# Pairing a minibinder with a nucleotidyltransferase strand

The site on this nucleotidyltransferase domain from Coriobacteriia poses a mixed chemical problem. A binder has to satisfy the backbone hydrogen-bonding groups of an exposed strand while accommodating the nonpolar and acidic side chains around it. All structures and binding outcomes here are computed predictions, not experimental measurements.

Target sequence: MNHLRLIDILDSNLELFSQFDHVYLFGSALSASGLSAGSDIDLLLLYSKYSDQLVSGCEQISQKLGNETGRVVDLTVLGIDEERHVGFLDRISPHYRKIK

Starting minibinder, 86 residues: QKKKKKRPPYIIIGTGKPRGPIIHFKITYTSSKDPEPRTVEVELENIPPHYIDIARSLGRAIARENDLDDDVRFVIIVTFKPPPDQ

Folding the sequences together gives this model.
Amino acid sequence: MNHLRLIDILDSNLELFSQFDHVYLFGSALSASGLSAGSDIDLLLLYSKYSDQLVSGCEQISQKLGNETGRVVDLTVLGIDEERHVGFLDRISPHYRKIK
Amino acid sequence: QKKKKKRPPYIIIGTGKPRGPIIHFKITYTSSKDPEPRTVEVELENIPPHYIDIARSLGRAIARENDLDDDVRFVIIVTFKPPPDQ
């Protein structure tokens, strides 16, 4: 799987992310060399209001994208204010890509 | 048939609550060796800034301790708590 195909898979599945305000791809799958080496897929999902339905939604995301990419799909899920407090995006900047 | 050890897939969910001094990790996992979900709970005090990385390290430790492989699924719920009343 190459980078363009990964982005196409993510863009074709935007409905999976309906519970989330923002979605970011990060980690070694950002690069063609990481994808060629068989890297896992790392997504950061940001929500505005927590609900127990987030858990089942995330399991669906991981399963469906795992099936389509043939890769392990890891999800890091934070509230928007929580992400601001931990500085997750600041720590990985500029090595992320906004999907939603 | 392949015995490739990969890190297990993770779903790590922060509950969005303001930070307290205690961070609680509720780690639920399912593997092909035992289809019934299992749960491990861990609490740490004096939360480090990288608690998401700690959640992943706890998942990796559980996978090692139980000889789990890439068919394991982890769901880790991270909650901030005030100090215990006791």

At the start, binder Y10, I12 and G14 pair backbone to backbone with target L75 and V77, and a binder helix adds contacts through Y51, I52, D53 and R56. Each design makes one replacement in the incumbent, the best binder so far.

## 1. I to K at position 11

Scoring I to K at position 11 suggests far poorer predicted binding. Binder I11, on the pairing strand, rests against target C58 and E59; with lysine, the binder cannot be placed reliably. In this starting sequence, the pose may depend on that packing. I11 stays.

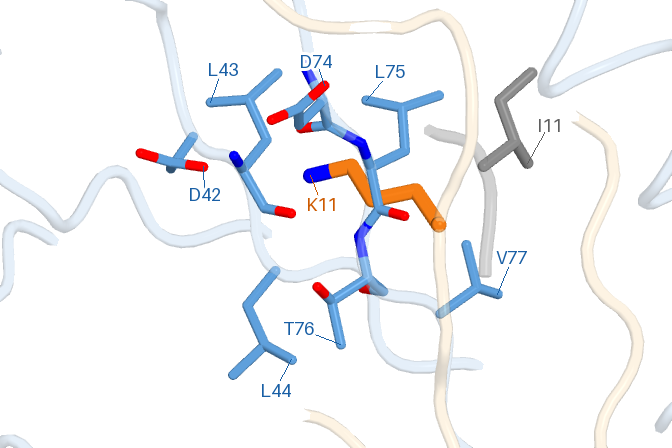
I to K at position 11 overlaid on the earlier pose, with the old side chain gray, the new one orange and target residues, including D74 to V77, blue. These views use one predicted model apiece and draw its polar contacts as dashes; the discussion ignores those that don't recur across predictions.

## 2. I to R at position 13

Relative to the incumbent, I to R at position 13 makes a far poorer predicted binder. I13 lies against target V55 and V77, and arginine leaves no trustworthy pose. These valines probably offer a charged group little compensation for losing water. I13 stays.

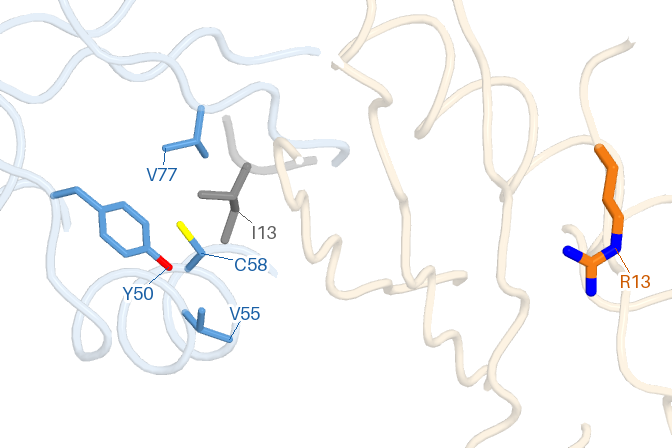
I to R at position 13 overlaid on the earlier pose, with target Y50, V55, C58 and V77.

## 3. P to T at position 49

With P to T at position 49 in place, the target is predicted to be engaged better than by the incumbent. The loop proline grazes target V86, and threonine grazes both V86 and R91. Elsewhere, binder V75 gains packing against target V55. Removing the rigid ring may let the binder settle differently. This design becomes the incumbent.

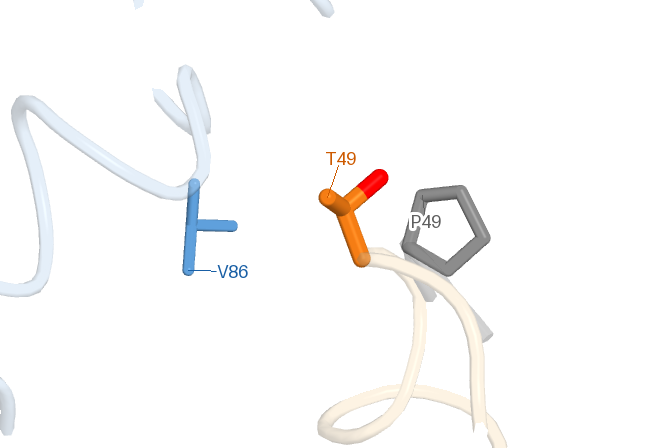
P to T at position 49, with target V86.

## 4. G to P at position 16

Modelling G to P at position 16 suggests much poorer binding. The glycine backbone hydrogen-bonds to target Y47 and E82. Proline gives up these bonds for packing against target Y50, and binder V75 loses its packing with target V55. With its restricted backbone and missing amide hydrogen, proline probably cannot reproduce the loop's bonding arrangement. G16 stays.

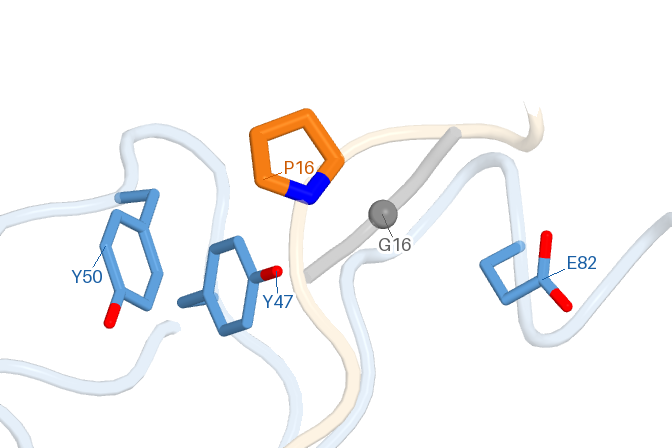
G to P at position 16, with target Y47, Y50 and E82.

## 5. I to R at position 12

Compared with the incumbent, I to R at position 12 gives a much poorer predicted binder. I12 pairs with target L75 and V77 through its backbone, while the arginine design has no dependable pose. Arginine could in principle make the same bonds, so its length or charge may disturb how the strand sits. I12 stays.

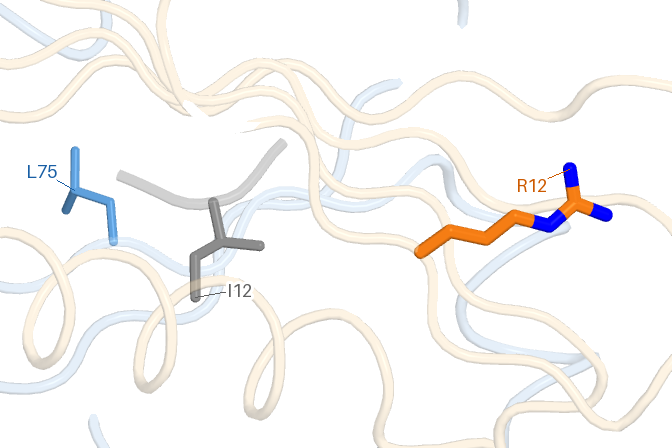
I to R at position 12 overlaid on the earlier pose, with target L75.

## 6. P to T at position 18

With P to T at position 18, predicted engagement is about as good as the incumbent's. The loop proline lies against target H85. Threonine keeps that contact and also reaches target E82, to no evident benefit. P18 stays.

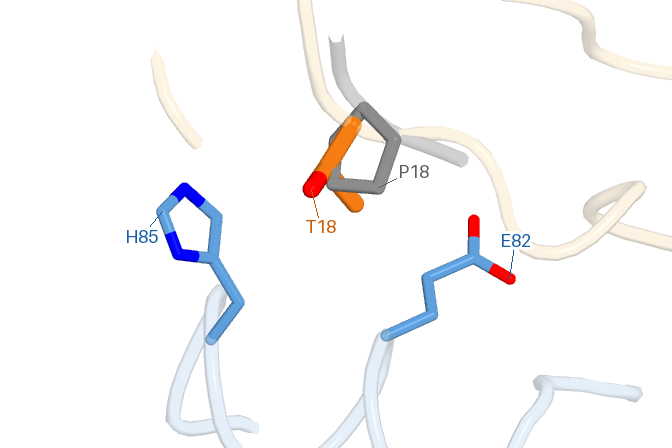
P to T at position 18, with target E82 and H85.

## 7. P to S at position 9

Scoring P to S at position 9 suggests better predicted binding. Proline brushes target S62, V72, V73 and D74, and serine brushes all but S62. Binder R7 loses its packing with target V72 and salt bridge to D74, and binder R56 loses its hydrogen bond to target T76. These losses do not explain the gain; serine may simply suit a pairing strand better than proline. This design, carrying S9 and T49, becomes the incumbent.

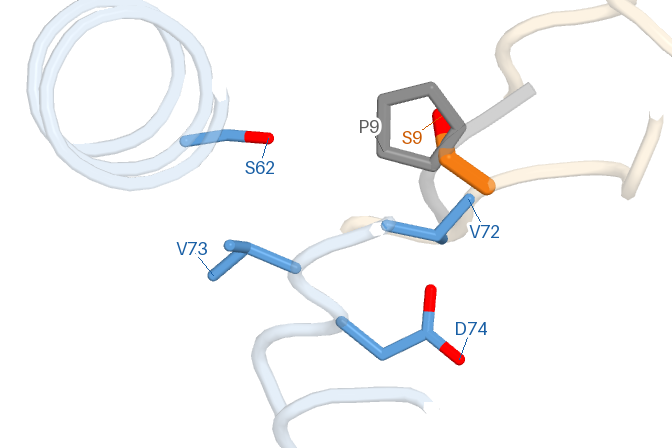
P to S at position 9, with target S62, V72, V73 and D74.

## 8. Y to F at position 10

Relative to the incumbent, Y to F at position 10 makes a roughly equivalent predicted binder. Packing against target D74 goes, but the residue's backbone still bonds to D74 and L75, so the hydroxyl appears dispensable. Y10 stays.

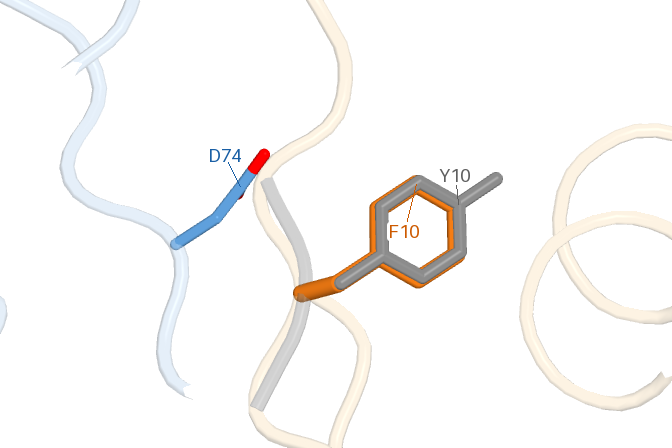
Y to F at position 10, with target D74.

## 9. F to A at position 80

With F to A at position 80 in place, the target is expected to be engaged about as well as before. Binder F80 only skims target E82, and alanine makes no lasting contact, so the ring seems to add little at the interface. F80 stays.

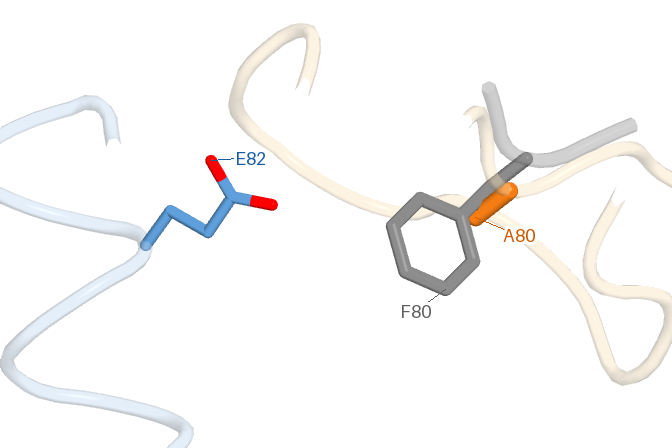
F to A at position 80, with target E82.

## 10. I to W at position 11

Modelling I to W at position 11 suggests poorer binding. Like isoleucine, tryptophan meets target C58, E59, S62 and L75, but binder I52 loses its packing against target T76. The bulky ring may shift the binder enough to loosen its helix contact. I11 stays.

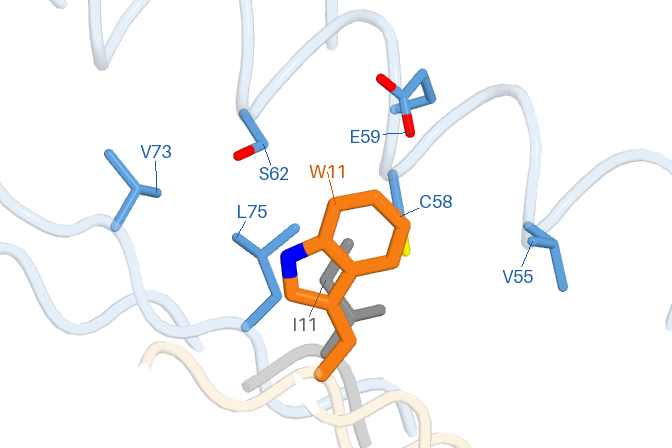
I to W at position 11, with target C58, E59, S62 and L75.

## 11. I to K at position 11

Against the present incumbent, I to K at position 11 gives an approximately equivalent predicted binder. Lysine keeps the packing with target C58, E59 and L75, adds a salt bridge to E59, and hydrogen-bonds to S62 instead of packing against it. Its hydrocarbon stem plausibly stands in for isoleucine while its amine finds polar partners.

The same replacement fares far worse in design 1, which lacks S9 and T49. One or both may steady the interface enough to admit lysine. I11 stays.

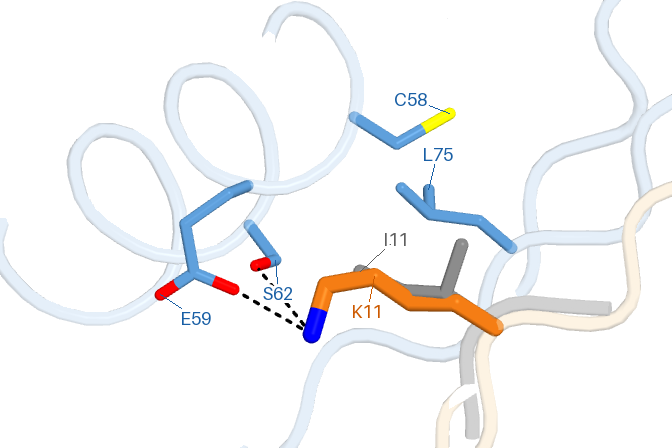
I to K at position 11, with target C58, E59, S62 and L75.

## 12. K to A at position 5

With K to A at position 5, computed engagement roughly matches the incumbent's. Neither residue holds a contact with the target, so this charge in the binder's N-terminal loop appears unnecessary. K5 stays.

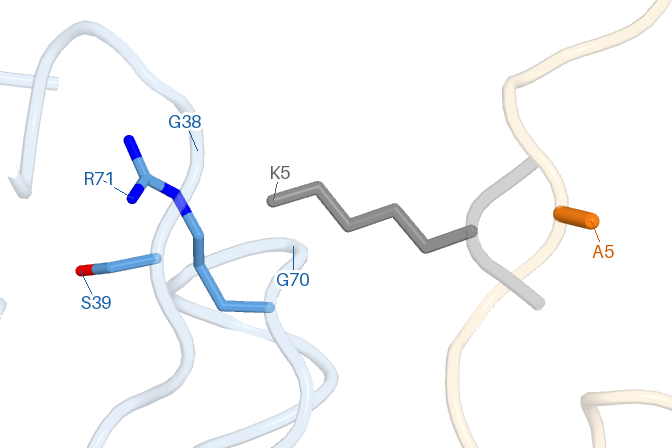
K to A at position 5, with target G38, S39, G70 and R71.

## 13. V to I at position 75

Scoring V to I at position 75 suggests essentially unchanged predicted binding. Binder V75 lightly touches target V55 and E59. The larger isoleucine sits more fully against E59, without a clear advantage. V75 stays.

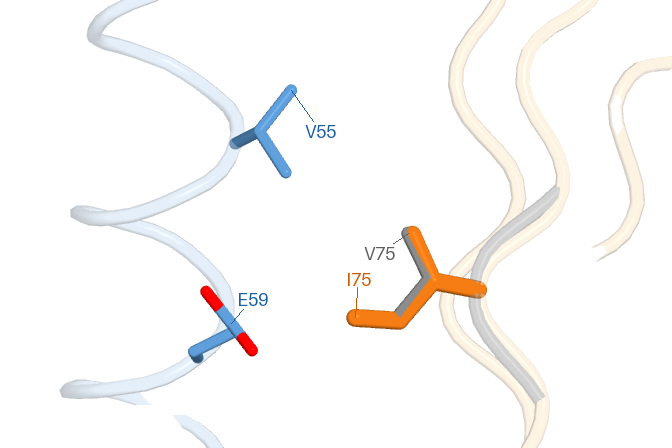
V to I at position 75, with target V55 and E59.

## 14. I to L at position 13

Relative to the incumbent, I to L at position 13 makes a comparable predicted binder. Leucine retains target Y50 and V77 as partners and trades V55 for L54. Taken with the arginine result, this suggests that nonpolar character matters more here than exact branching. I13 stays.

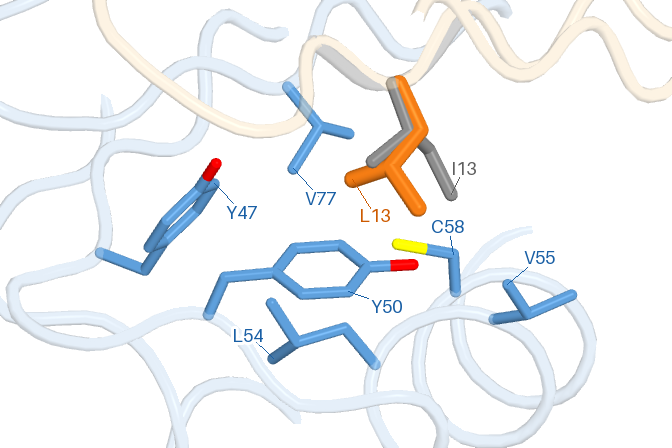
I to L at position 13, with target Y50, L54, V55 and V77.

## 15. K to Y at position 5

With K to Y at position 5 in place, the target is predicted to be engaged about equally well. Like lysine, the aromatic ring finds no stable partner on the target. K5 stays.

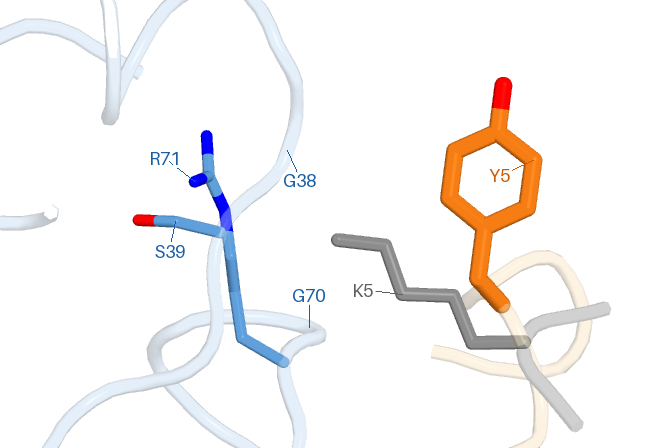
K to Y at position 5, with target G38, S39, G70 and R71.

## 16. K to R at position 5

Modelling K to R at position 5 suggests little change in binding. Arginine preserves the charge and likewise makes no persistent target contact, consistent with a position outside the interface. K5 stays.

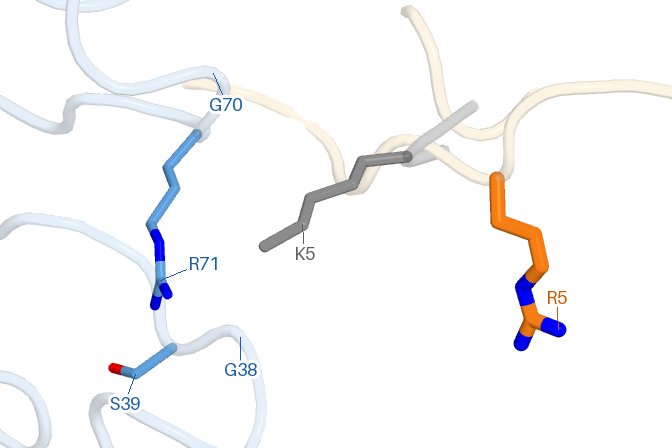
K to R at position 5, with target G38, S39, G70 and R71.

## 17. I to K at position 12

Compared with the incumbent, I to K at position 12 makes a far poorer predicted binder. Where isoleucine pairs with target L75 and V77, lysine yields no credible placement. Together with the arginine result, this implies that long, positive side chains suit this position badly, although backbone contacts alone cannot say why. I12 stays.

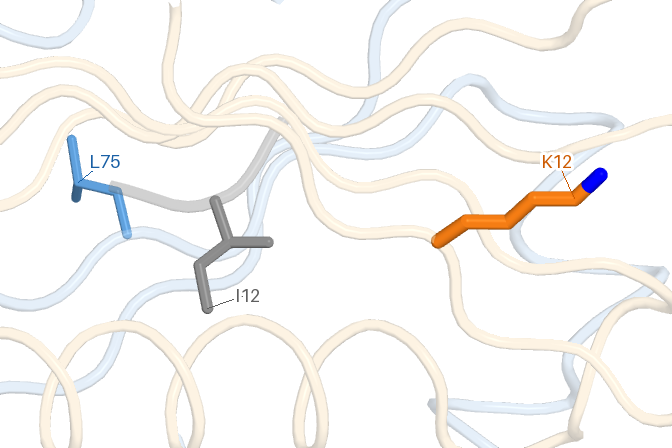
I to K at position 12 overlaid on the earlier pose, with target L75.

## 18. K to P at position 2

With K to P at position 2, expected engagement is about the same as the incumbent's. Neither residue settles against the target, and so near the chain's end proline probably constrains nothing important. K2 stays.

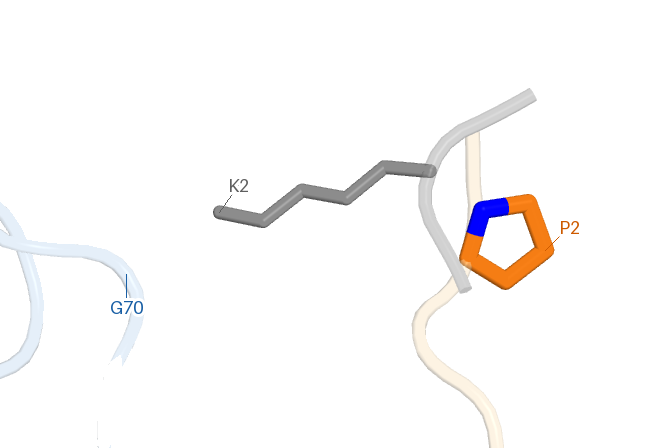
K to P at position 2, with target G70.

## 19. I to L at position 52

Scoring I to L at position 52 suggests about the same predicted binding. This helix position keeps its contact with target L78 and exchanges T76 for F88, while binder K17 gains packing against target E82. The largely nonpolar patch seems to accept either isomer. I52 stays.

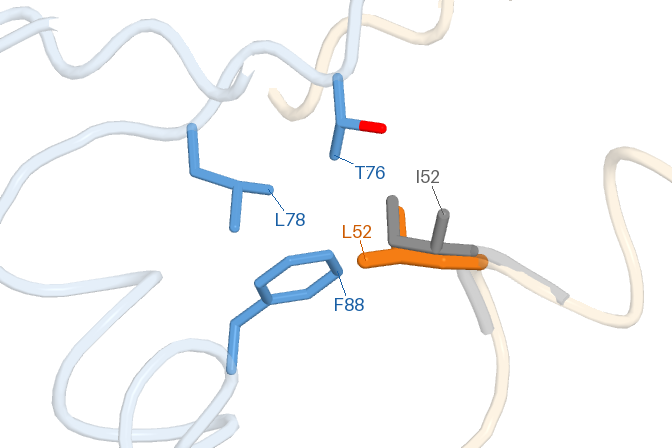
I to L at position 52, with target T76, L78 and F88.

## The best design and what the target wants

Design 7 is the best overall. It combines P to T at position 49 with P to S at position 9, and is predicted to bind far better than the start, with a confidently modelled interface.

Final sequence: QKKKKKRPSYIIIGTGKPRGPIIHFKITYTSSKDPEPRTVEVELENIPTHYIDIARSLGRAIARENDLDDDVRFVIIVTFKPPPDQ

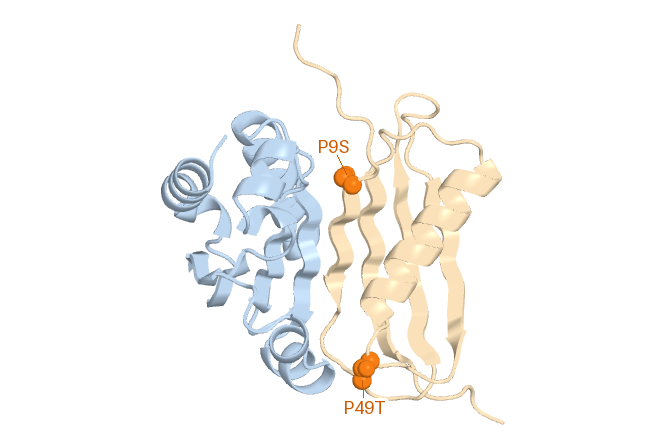
The whole final complex, with the target pale blue, the binder pale orange and the changed side chains, S9 and T49, as orange spheres.

The predictions favor a binder strand whose positions 10, 12 and 14 pair with target L75 and V77, followed by a glycine at 16 that bonds to target Y47 and E82. They favor isoleucine at 12 and an aliphatic residue, isoleucine or leucine, at 13. Position 10 accepts tyrosine or phenylalanine. Position 11 suits isoleucine against target C58 and E59, with lysine tolerated only in the improved background. Serine at 9 and threonine at 49 are each preferred to proline despite making little contact.

Beside the strand, the modelled interface uses binder Y51 against target E82 and V86, and isoleucine or leucine at 52 against target L78. Binder R7 and R56 form salt bridges with target D40 and D74 respectively, though these arginines and Y51 are untested by replacement.

The changes to avoid, by prediction, are lysine or arginine at 12, arginine at 13, proline at 16 and, less severely, tryptophan at 11. Those tried at binder positions 2, 5, 18, 75 and 80 make little predicted difference.